The target was a DUF2815 domain-containing protein.

Target sequence: MAVNTYTIKNARLLFRNFAGEKDRFGNTARTFCVILPDDAVDDFRTEGFNIKTLKPRDDTEEPLPYIKVKVNFGGRPPKIVSIIGRTRTLLNEQTVGALDFADLERADIALRPYHGRTQAGVEFCSAYLDKGFFTIVEDELEAMYAEDADTEEVPF

Starting nanobody, numbered sequentially along the chain: EVQLVESGGGLVQPGGSLRLSCAASGFTFSSYNMGWFRQAPGQEREFVAWINGKTGTTYYSDSAKGRFTISRDNAKNTVYLQMNSLKPEDTGVYFCAKDVSTSNNIGSFSSWGQGTQVTVSS

Predicted starting complex, target first:
């Protein structure tokens, strides 16, 4: 069966942990959060995602709805591409952690739902990264010299 | 070396208050955004509050809004969490964390304190 996918273009990411750094209790899950566009919230709620909210102190500012996204390299790993200038790099389990500290200019992601049930019988919906294209801000000095990398030739 | 040391935790009855402190060193404190997280055994680390280093803009989780207040004192390199109207659900270890971002957006957290225990029970 085809699995529904949800695309978020120009996504704002929060709480990035692509590296899966171990927490105090030994958990190593690779995750990040994404702010939902206003026009997507109802669809995500209907699918059953656990929508959380960042709430500003000032009630005149809008709350920011978001969901947690899991990054699982088992089975069918997500396609994760970093983009710096014209250079595209496919990231794998060993290299994806670089996204935690990247100065992201743009993120375009596709998510797939996973519907499960807890041991107590409570139904839930988790989001998994299906694919992602992460554009990283290019340093001005590095941009001057990155032109040679686009050709994959070594200039001399 | 970045160091974050939390204090102010303890045992309190439901409805009570606590003020947590986090003393920071090893970086330019006023430039960086700071957060508070909490974790109970067997649960994932949960966001509580965040404060911008330059503007003082704050964000809170659903559970913290209206009850908790994050603040900072850049002269003392200290971030605070005032917790009011405490509930048993607030029980856990509270961690101070340094955001890698200096922008007005919540980024990734690279450094964590050891945590301070908060227990809310009757």
């Amino acid at each position: 069966m085809a699995v529904n996918t949800y695309t978020i273009k120009n996504a704002r990411l929060l709480f990035r942990n692509f590296a899966g750094e171990k927490d105090r209790f030994g958990n190593t899950a690779r995750t990040f959060c994404v702010i939902l566009p206003d026009d997507a919230v109802d669809d995500f709620r209907t699918e059953g995602f656990n929508i959380k909210t960042l709430k500003p102190r000032d009630d005149t500012e809008e709350p920011l709805p978001y969901i947690k996204v899991k990054v699982n390299f088992g089975g069918r790993p997500p396609k994760i591409v970093s983009i710096i200038g014209r250079t595209r790099t496919l990231l794998n389990e060993q290299t994806v952690g670089a996204l935690d500290f990247a100065d992201l200019e743009r993120a375009d992601i596709a998510l797939r739902p996973y519907h499960g049930r807890t041991q107590a019988g409570v139904e839930f919906c988790s989001a998994y990264l299906d694919k992602g294209f992460f554009t990283i801000v290019e340093d001005e000095l590095e941009a001057m010299y990155a032109e040679d990398a686009d050709t994959e030739e070594v200039p001399f | 070396e970045v160091q974050l040391v939390e204090s102010g935790g303890g045992l309190v009855q439901p409805g009570g208050s606590l003020r947590l402190s986090c003393a920071a060193s090893g970086f330019t404190f006023s430039s960086y955004n700071m957060g508070w997280f909490r974790q109970a055994p067997g649960q994932e680390r949960e966001f509580v509050a965040w404060i911008n280093g330059k503007t003082g803009t704050t964000y809170y989780s659903d559970s913290a809004k209206g009850r908790f207040t994050i603040s900072r004192d850049n002269a003392k390199n200290t971030v605070y969490l005032q917790m009011n109207s405490l509930k048993p659900e607030d029980t856990g270890v509270y961690f101070c964390a340094k955001d890698v971002s200096t922008s007005n957006n919540i980024g990734s957290f690279s450094s964590w304190g050891q945590g301070t225990q908060v227990t809310v029970s009757s």

All structures and outcomes here were computed, by modelling each complex and assessing its interface, and none was measured.

## F109I in CDR3

F109I was computed to be neutral, and the starting design was kept. The binder's F109 had rested against target F15, whereas isoleucine only grazed target F15 and R16. Elsewhere, binder D62 gained a hydrogen bond to target T53, while binder N105 and I106 lost contact with target R12 and L54, respectively. The aromatic ring appeared dispensable.

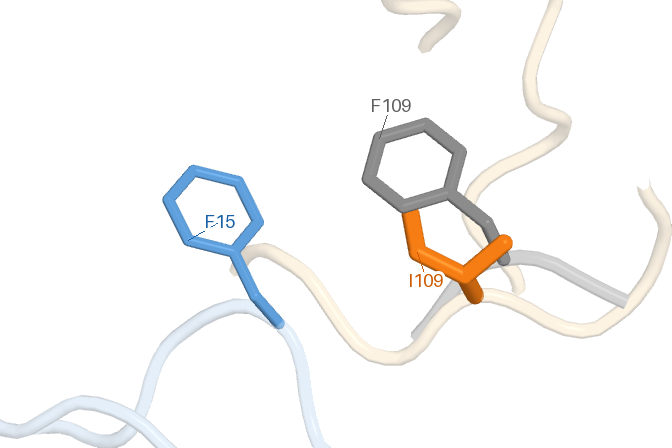
F109I beside target F15, with the old side chain in gray, the new one in orange and the target in blue. Only one of the repeated predictions is pictured each time, with dashes for its possible hydrogen bonds; some don't hold up in repeat predictions, and the text doesn't count them.

## S103G in CDR3

Computed to be favorable, S103G became the best design so far. Neither serine nor glycine touched the target steadily, but binder D62 now hydrogen-bonded to target T53 and packed against target K55. Glycine may have let the loop settle differently, though the contacts gave no direct explanation.

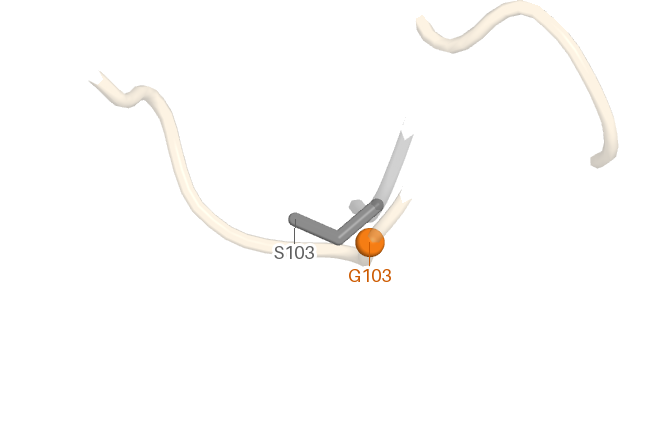
S103G, with no target residue near enough to draw.

## S108G in CDR3

On the S103G background, S108G was computed to be unfavorable. The serine had lain against target R16 and D100 and hydrogen-bonded to the D100 backbone, while glycine merely brushed target F15 and R16. Losing that small polar anchor probably contributed, as may the loss of binder I106's contact with target L54.

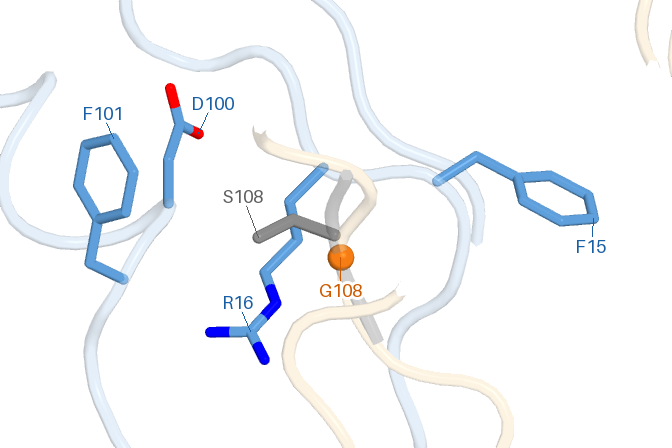
S108G among target F15, R16, D100 and F101.

## G56Y in CDR2

G56Y made no appreciable difference in the prediction and was not kept. Neither glycine nor tyrosine held a contact with the target, so the added ring apparently found nothing to bury itself against.

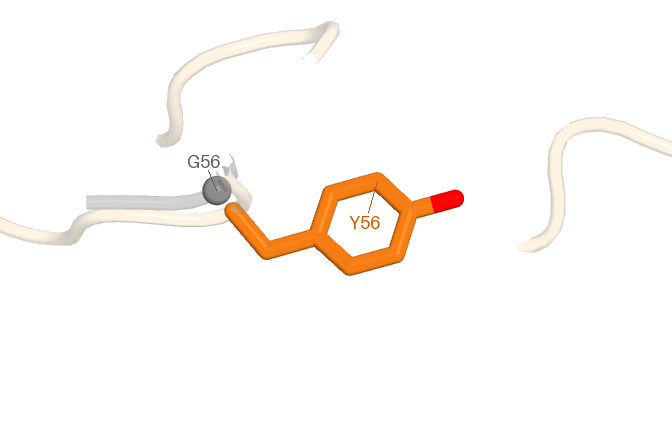
G56Y, with no target residue within drawing range.

## T58Y in CDR2

The T58Y mutant was computed to be strongly unfavorable. Threonine had only skimmed target K55, P56 and R57, yet with tyrosine the complex could not be modelled confidently. There may have been too little room for a ring, but no reliable structure was available to confirm it.

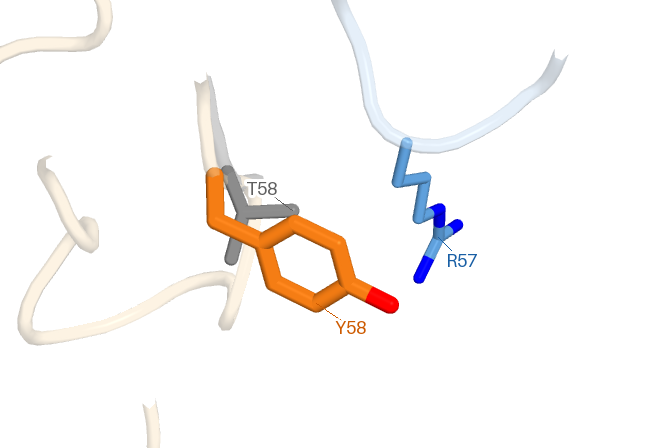
T58Y next to target R57.

## I106L in CDR3

I106L came out as unfavorable in the computation. Isoleucine had packed against target L14, F15 and L54, and the replacement kept both leucines but lost F15. Since the two side chains are equal in size and differ in branching, this hydrophobic patch seemed sensitive to shape.

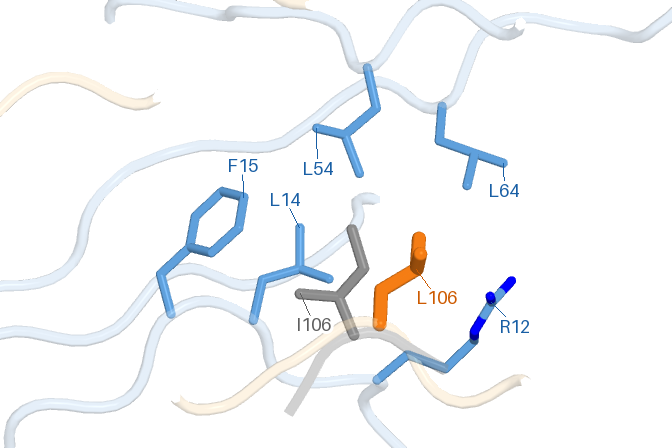
I106L with target R12, L14, F15, L54 and L64.

## Y59E in CDR2

Y59E was computed to be highly unfavorable. The tyrosine had covered a nonpolar patch formed by target L54, P56 and L64, and the mutant could not be placed on the target with confidence. A carboxylate is costly to strip of water and would plausibly suit that surface poorly.

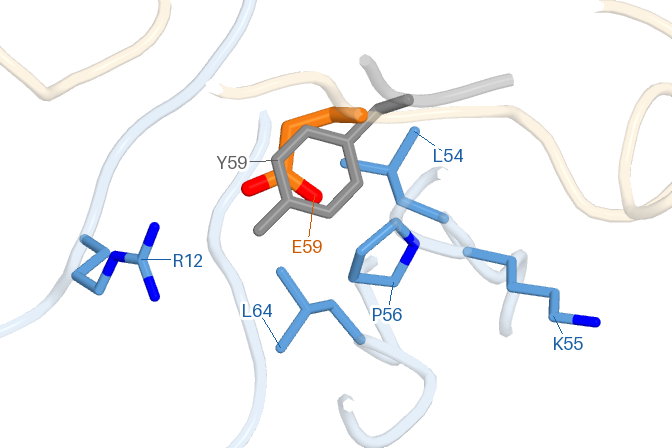
Y59E with target R12, L54, K55, P56 and L64.

## F109V in CDR3

The computed effect of F109V was unfavorable. Valine gave up the packing against target F15 and hardly reached target R16, and binder D62 lost its hydrogen bond to target T53. Given that isoleucine had been tolerated, valine may have been just too small.

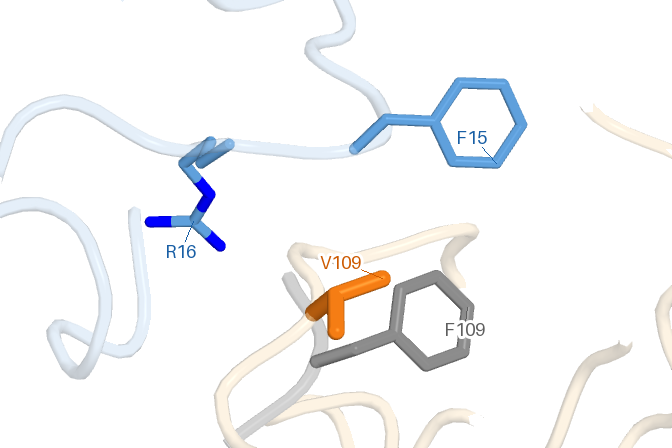
F109V near target F15 and R16.

## Y59S in CDR2

Y59S was computed to be very unfavorable. The ring that had lain across target L54, P56 and L64 was gone, and no trustworthy binding arrangement emerged. Serine carries a hydroxyl and no charge, which suggested that the ring itself was what mattered.

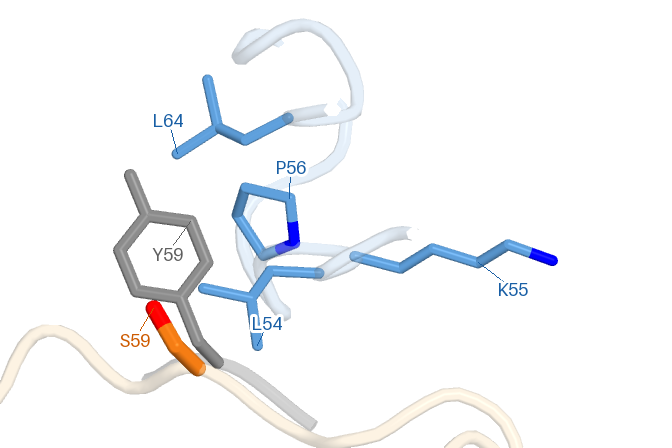
Y59S with target L54, K55, P56 and L64.

## S108R in CDR3

S108R was computed to be neutral, so serine stayed. Arginine kept the packing against target R16 and D100, reached target F101, and hydrogen-bonded to the target backbone at A102 instead of D100. It also brought a positive charge close to target R16, which may have cancelled the benefit of its reach.

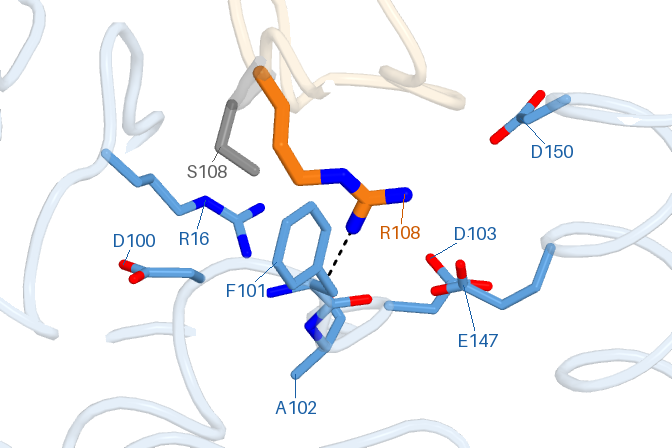
S108R among target R16, D100, F101, A102, D103, E147 and D150.

## F109W in CDR3

For F109W, the computed outcome was strongly unfavorable. Tryptophan still packed against target F15, but binder I106 no longer did. Binder D62 also lost its packing against target K55, and binder N105 its bond to target R12, although binder S108 gained a bond to the target R16 backbone. The larger ring probably disturbed the surrounding fit.

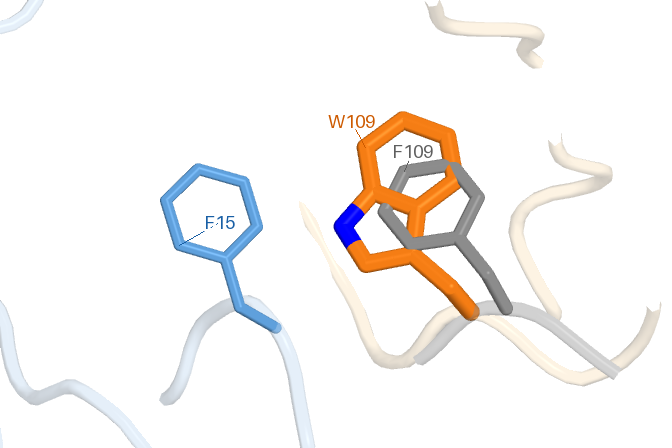
F109W beside target F15.

## Y59T in CDR2

Y59T was computed to be markedly unfavorable, and the mutant's position on the target was uncertain. Threonine's methyl group was presumably far too little to replace an aromatic ring over target L54, P56 and L64.

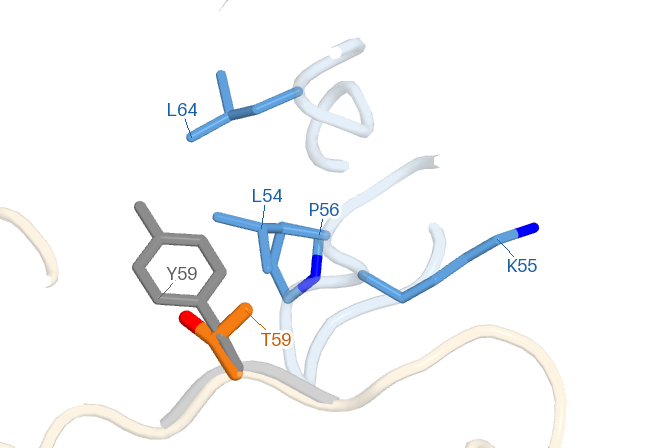
Y59T laid onto the earlier design's pose, with target L54, K55, P56 and L64.

## I106E in CDR3

The I106E substitution was computed to be unfavorable. Packing against target L14, F15 and L54 gave way to glancing contacts with target R12, L13 and L14. Glutamate formed no salt bridge with that arginine, so it seemed to offer little in return for the lost hydrophobic contact.

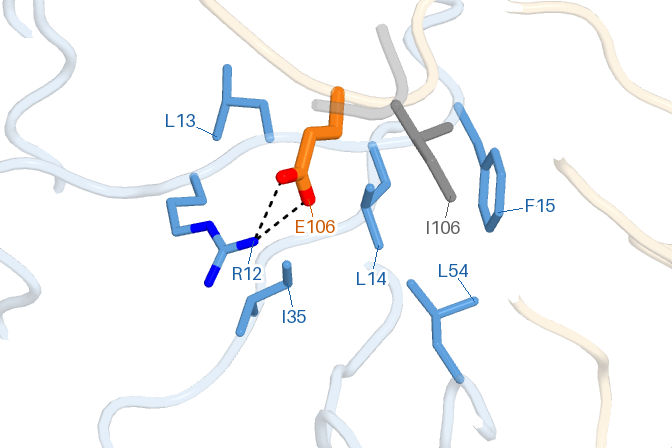
I106E with target R12, L13, L14, F15, I35 and L54.

## T57R in CDR2

T57R was computed to be strongly favorable and joined S103G in the best design so far. Threonine had made no lasting contact, whereas the long, positive arginine formed a salt bridge with target E61. That new pair likely explained the gain, which came despite the loss of binder N105's hydrogen bond to target R12.

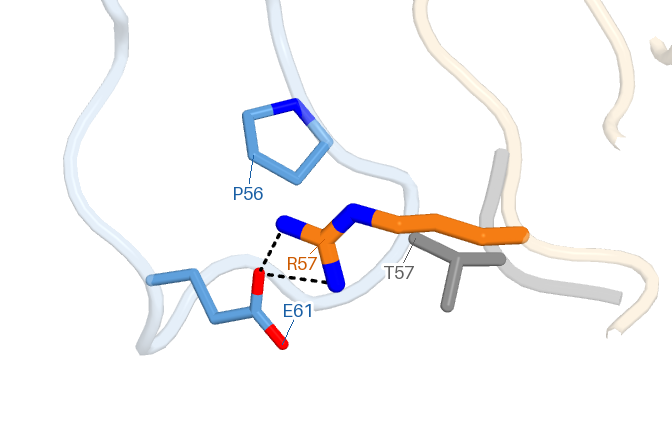
T57R with target P56 and E61.

## Y59E on the T57R background

Retried with binder R57 in place, Y59E was again computed to be highly unfavorable. Of the tyrosine's partners, target L54, P56 and L64, glutamate retained only P56, and it sat near the like charge of target E61. Binder R57 lost its salt bridge to that residue, although binder N105 regained its bond to target R12. The substitution thus appeared to spoil both packing and charge pairing.

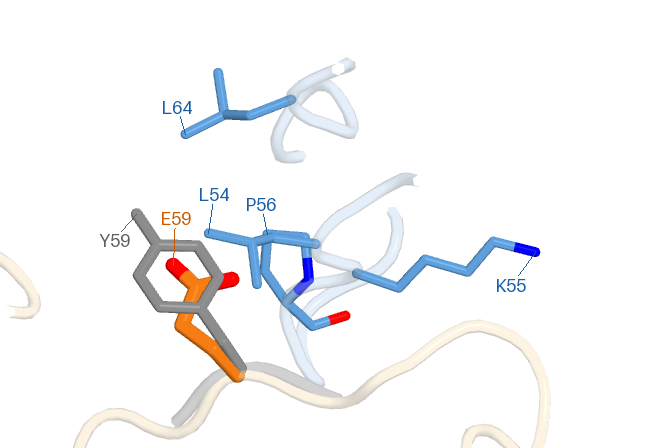
Y59E alongside target L54, K55, P56 and L64.

## N52S in CDR2

The computation found N52S favorable, and it was carried forward. Neither asparagine nor serine contacted the target steadily, so the effect was presumably indirect. Binder D62 added a hydrogen bond to the target T53 backbone, while binder S108 traded packing against target R16 for a hydrogen bond and reached target F101. The backbone bond between binder G107 and target F15 was lost.

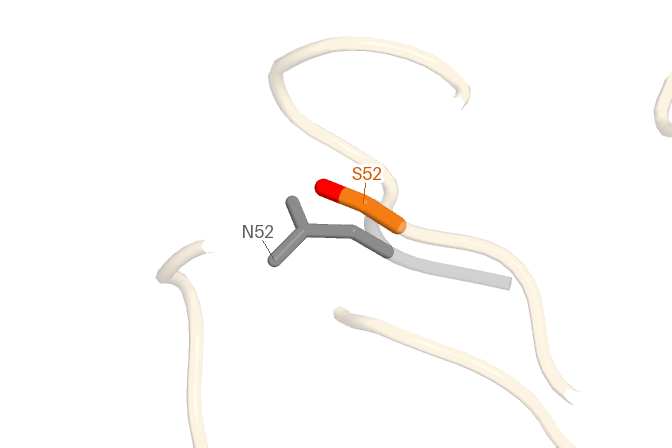
N52S, with no target residue close enough to show.

## F109M in CDR3

F109M was computed to be neutral and was not adopted. Methionine packed against target F15 as phenylalanine had, and binder G107 recovered its backbone bond to that residue. A flexible hydrophobic side chain of similar size apparently served equally well.

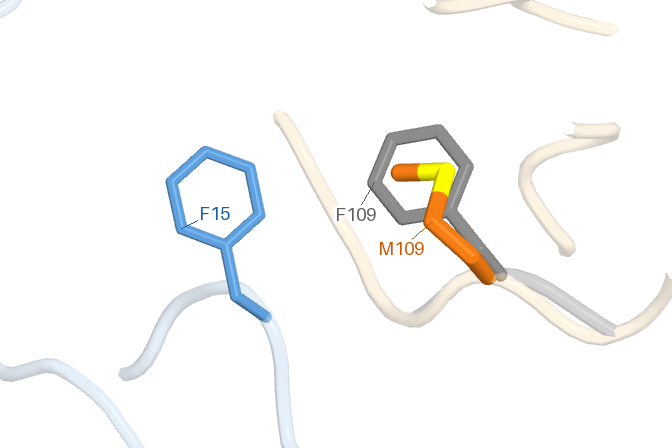
F109M next to target F15.

## The final design

The best design overall was N52S+T57R+S103G. It was computed to be far more favorable than the start, and its interface was predicted with confidence.

Final sequence: EVQLVESGGGLVQPGGSLRLSCAASGFTFSSYNMGWFRQAPGQEREFVAWISGKTGRTYYSDSAKGRFTISRDNAKNTVYLQMNSLKPEDTGVYFCAKDVSTGNNIGSFSSWGQGTQVTVSS

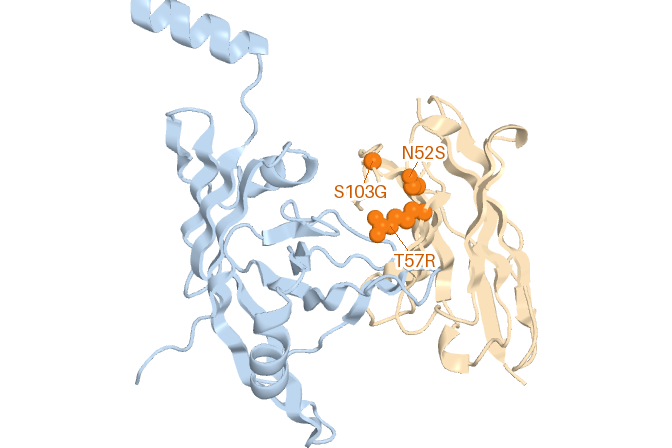
The whole final complex, with the target in pale blue, the binder in pale orange and the side chains of N52S+T57R+S103G as orange spheres.

## What this target wants

The predictions favored well-fitted nonpolar side chains over the target's hydrophobic patches. Binder Y59 covered target L54, P56 and L64, and glutamate, serine and threonine were all very costly there. At binder position 106, isoleucine suited target L14, F15 and L54 better than leucine or glutamate. At binder position 109, beside target F15, isoleucine or methionine could stand in for phenylalanine, while valine seemed too small and tryptophan too large.

Around those patches, the predictions favored arginine at binder position 57, opposite target E61, and a hydrogen-bonding side chain at 108, either serine or arginine. Glycine at 108 and tyrosine at 58 were best avoided. Small residues at binder positions 52 and 103, serine and glycine respectively, helped without steady contacts of their own.

The framework also carried much of the modelled interface: binder F37 and F47 lay against target F15, and binder E44, D62 and K65 formed salt bridges with target K68, K55 and D59, respectively. These positions were never varied, but the favored design retained their aromatic packing and complementary charges.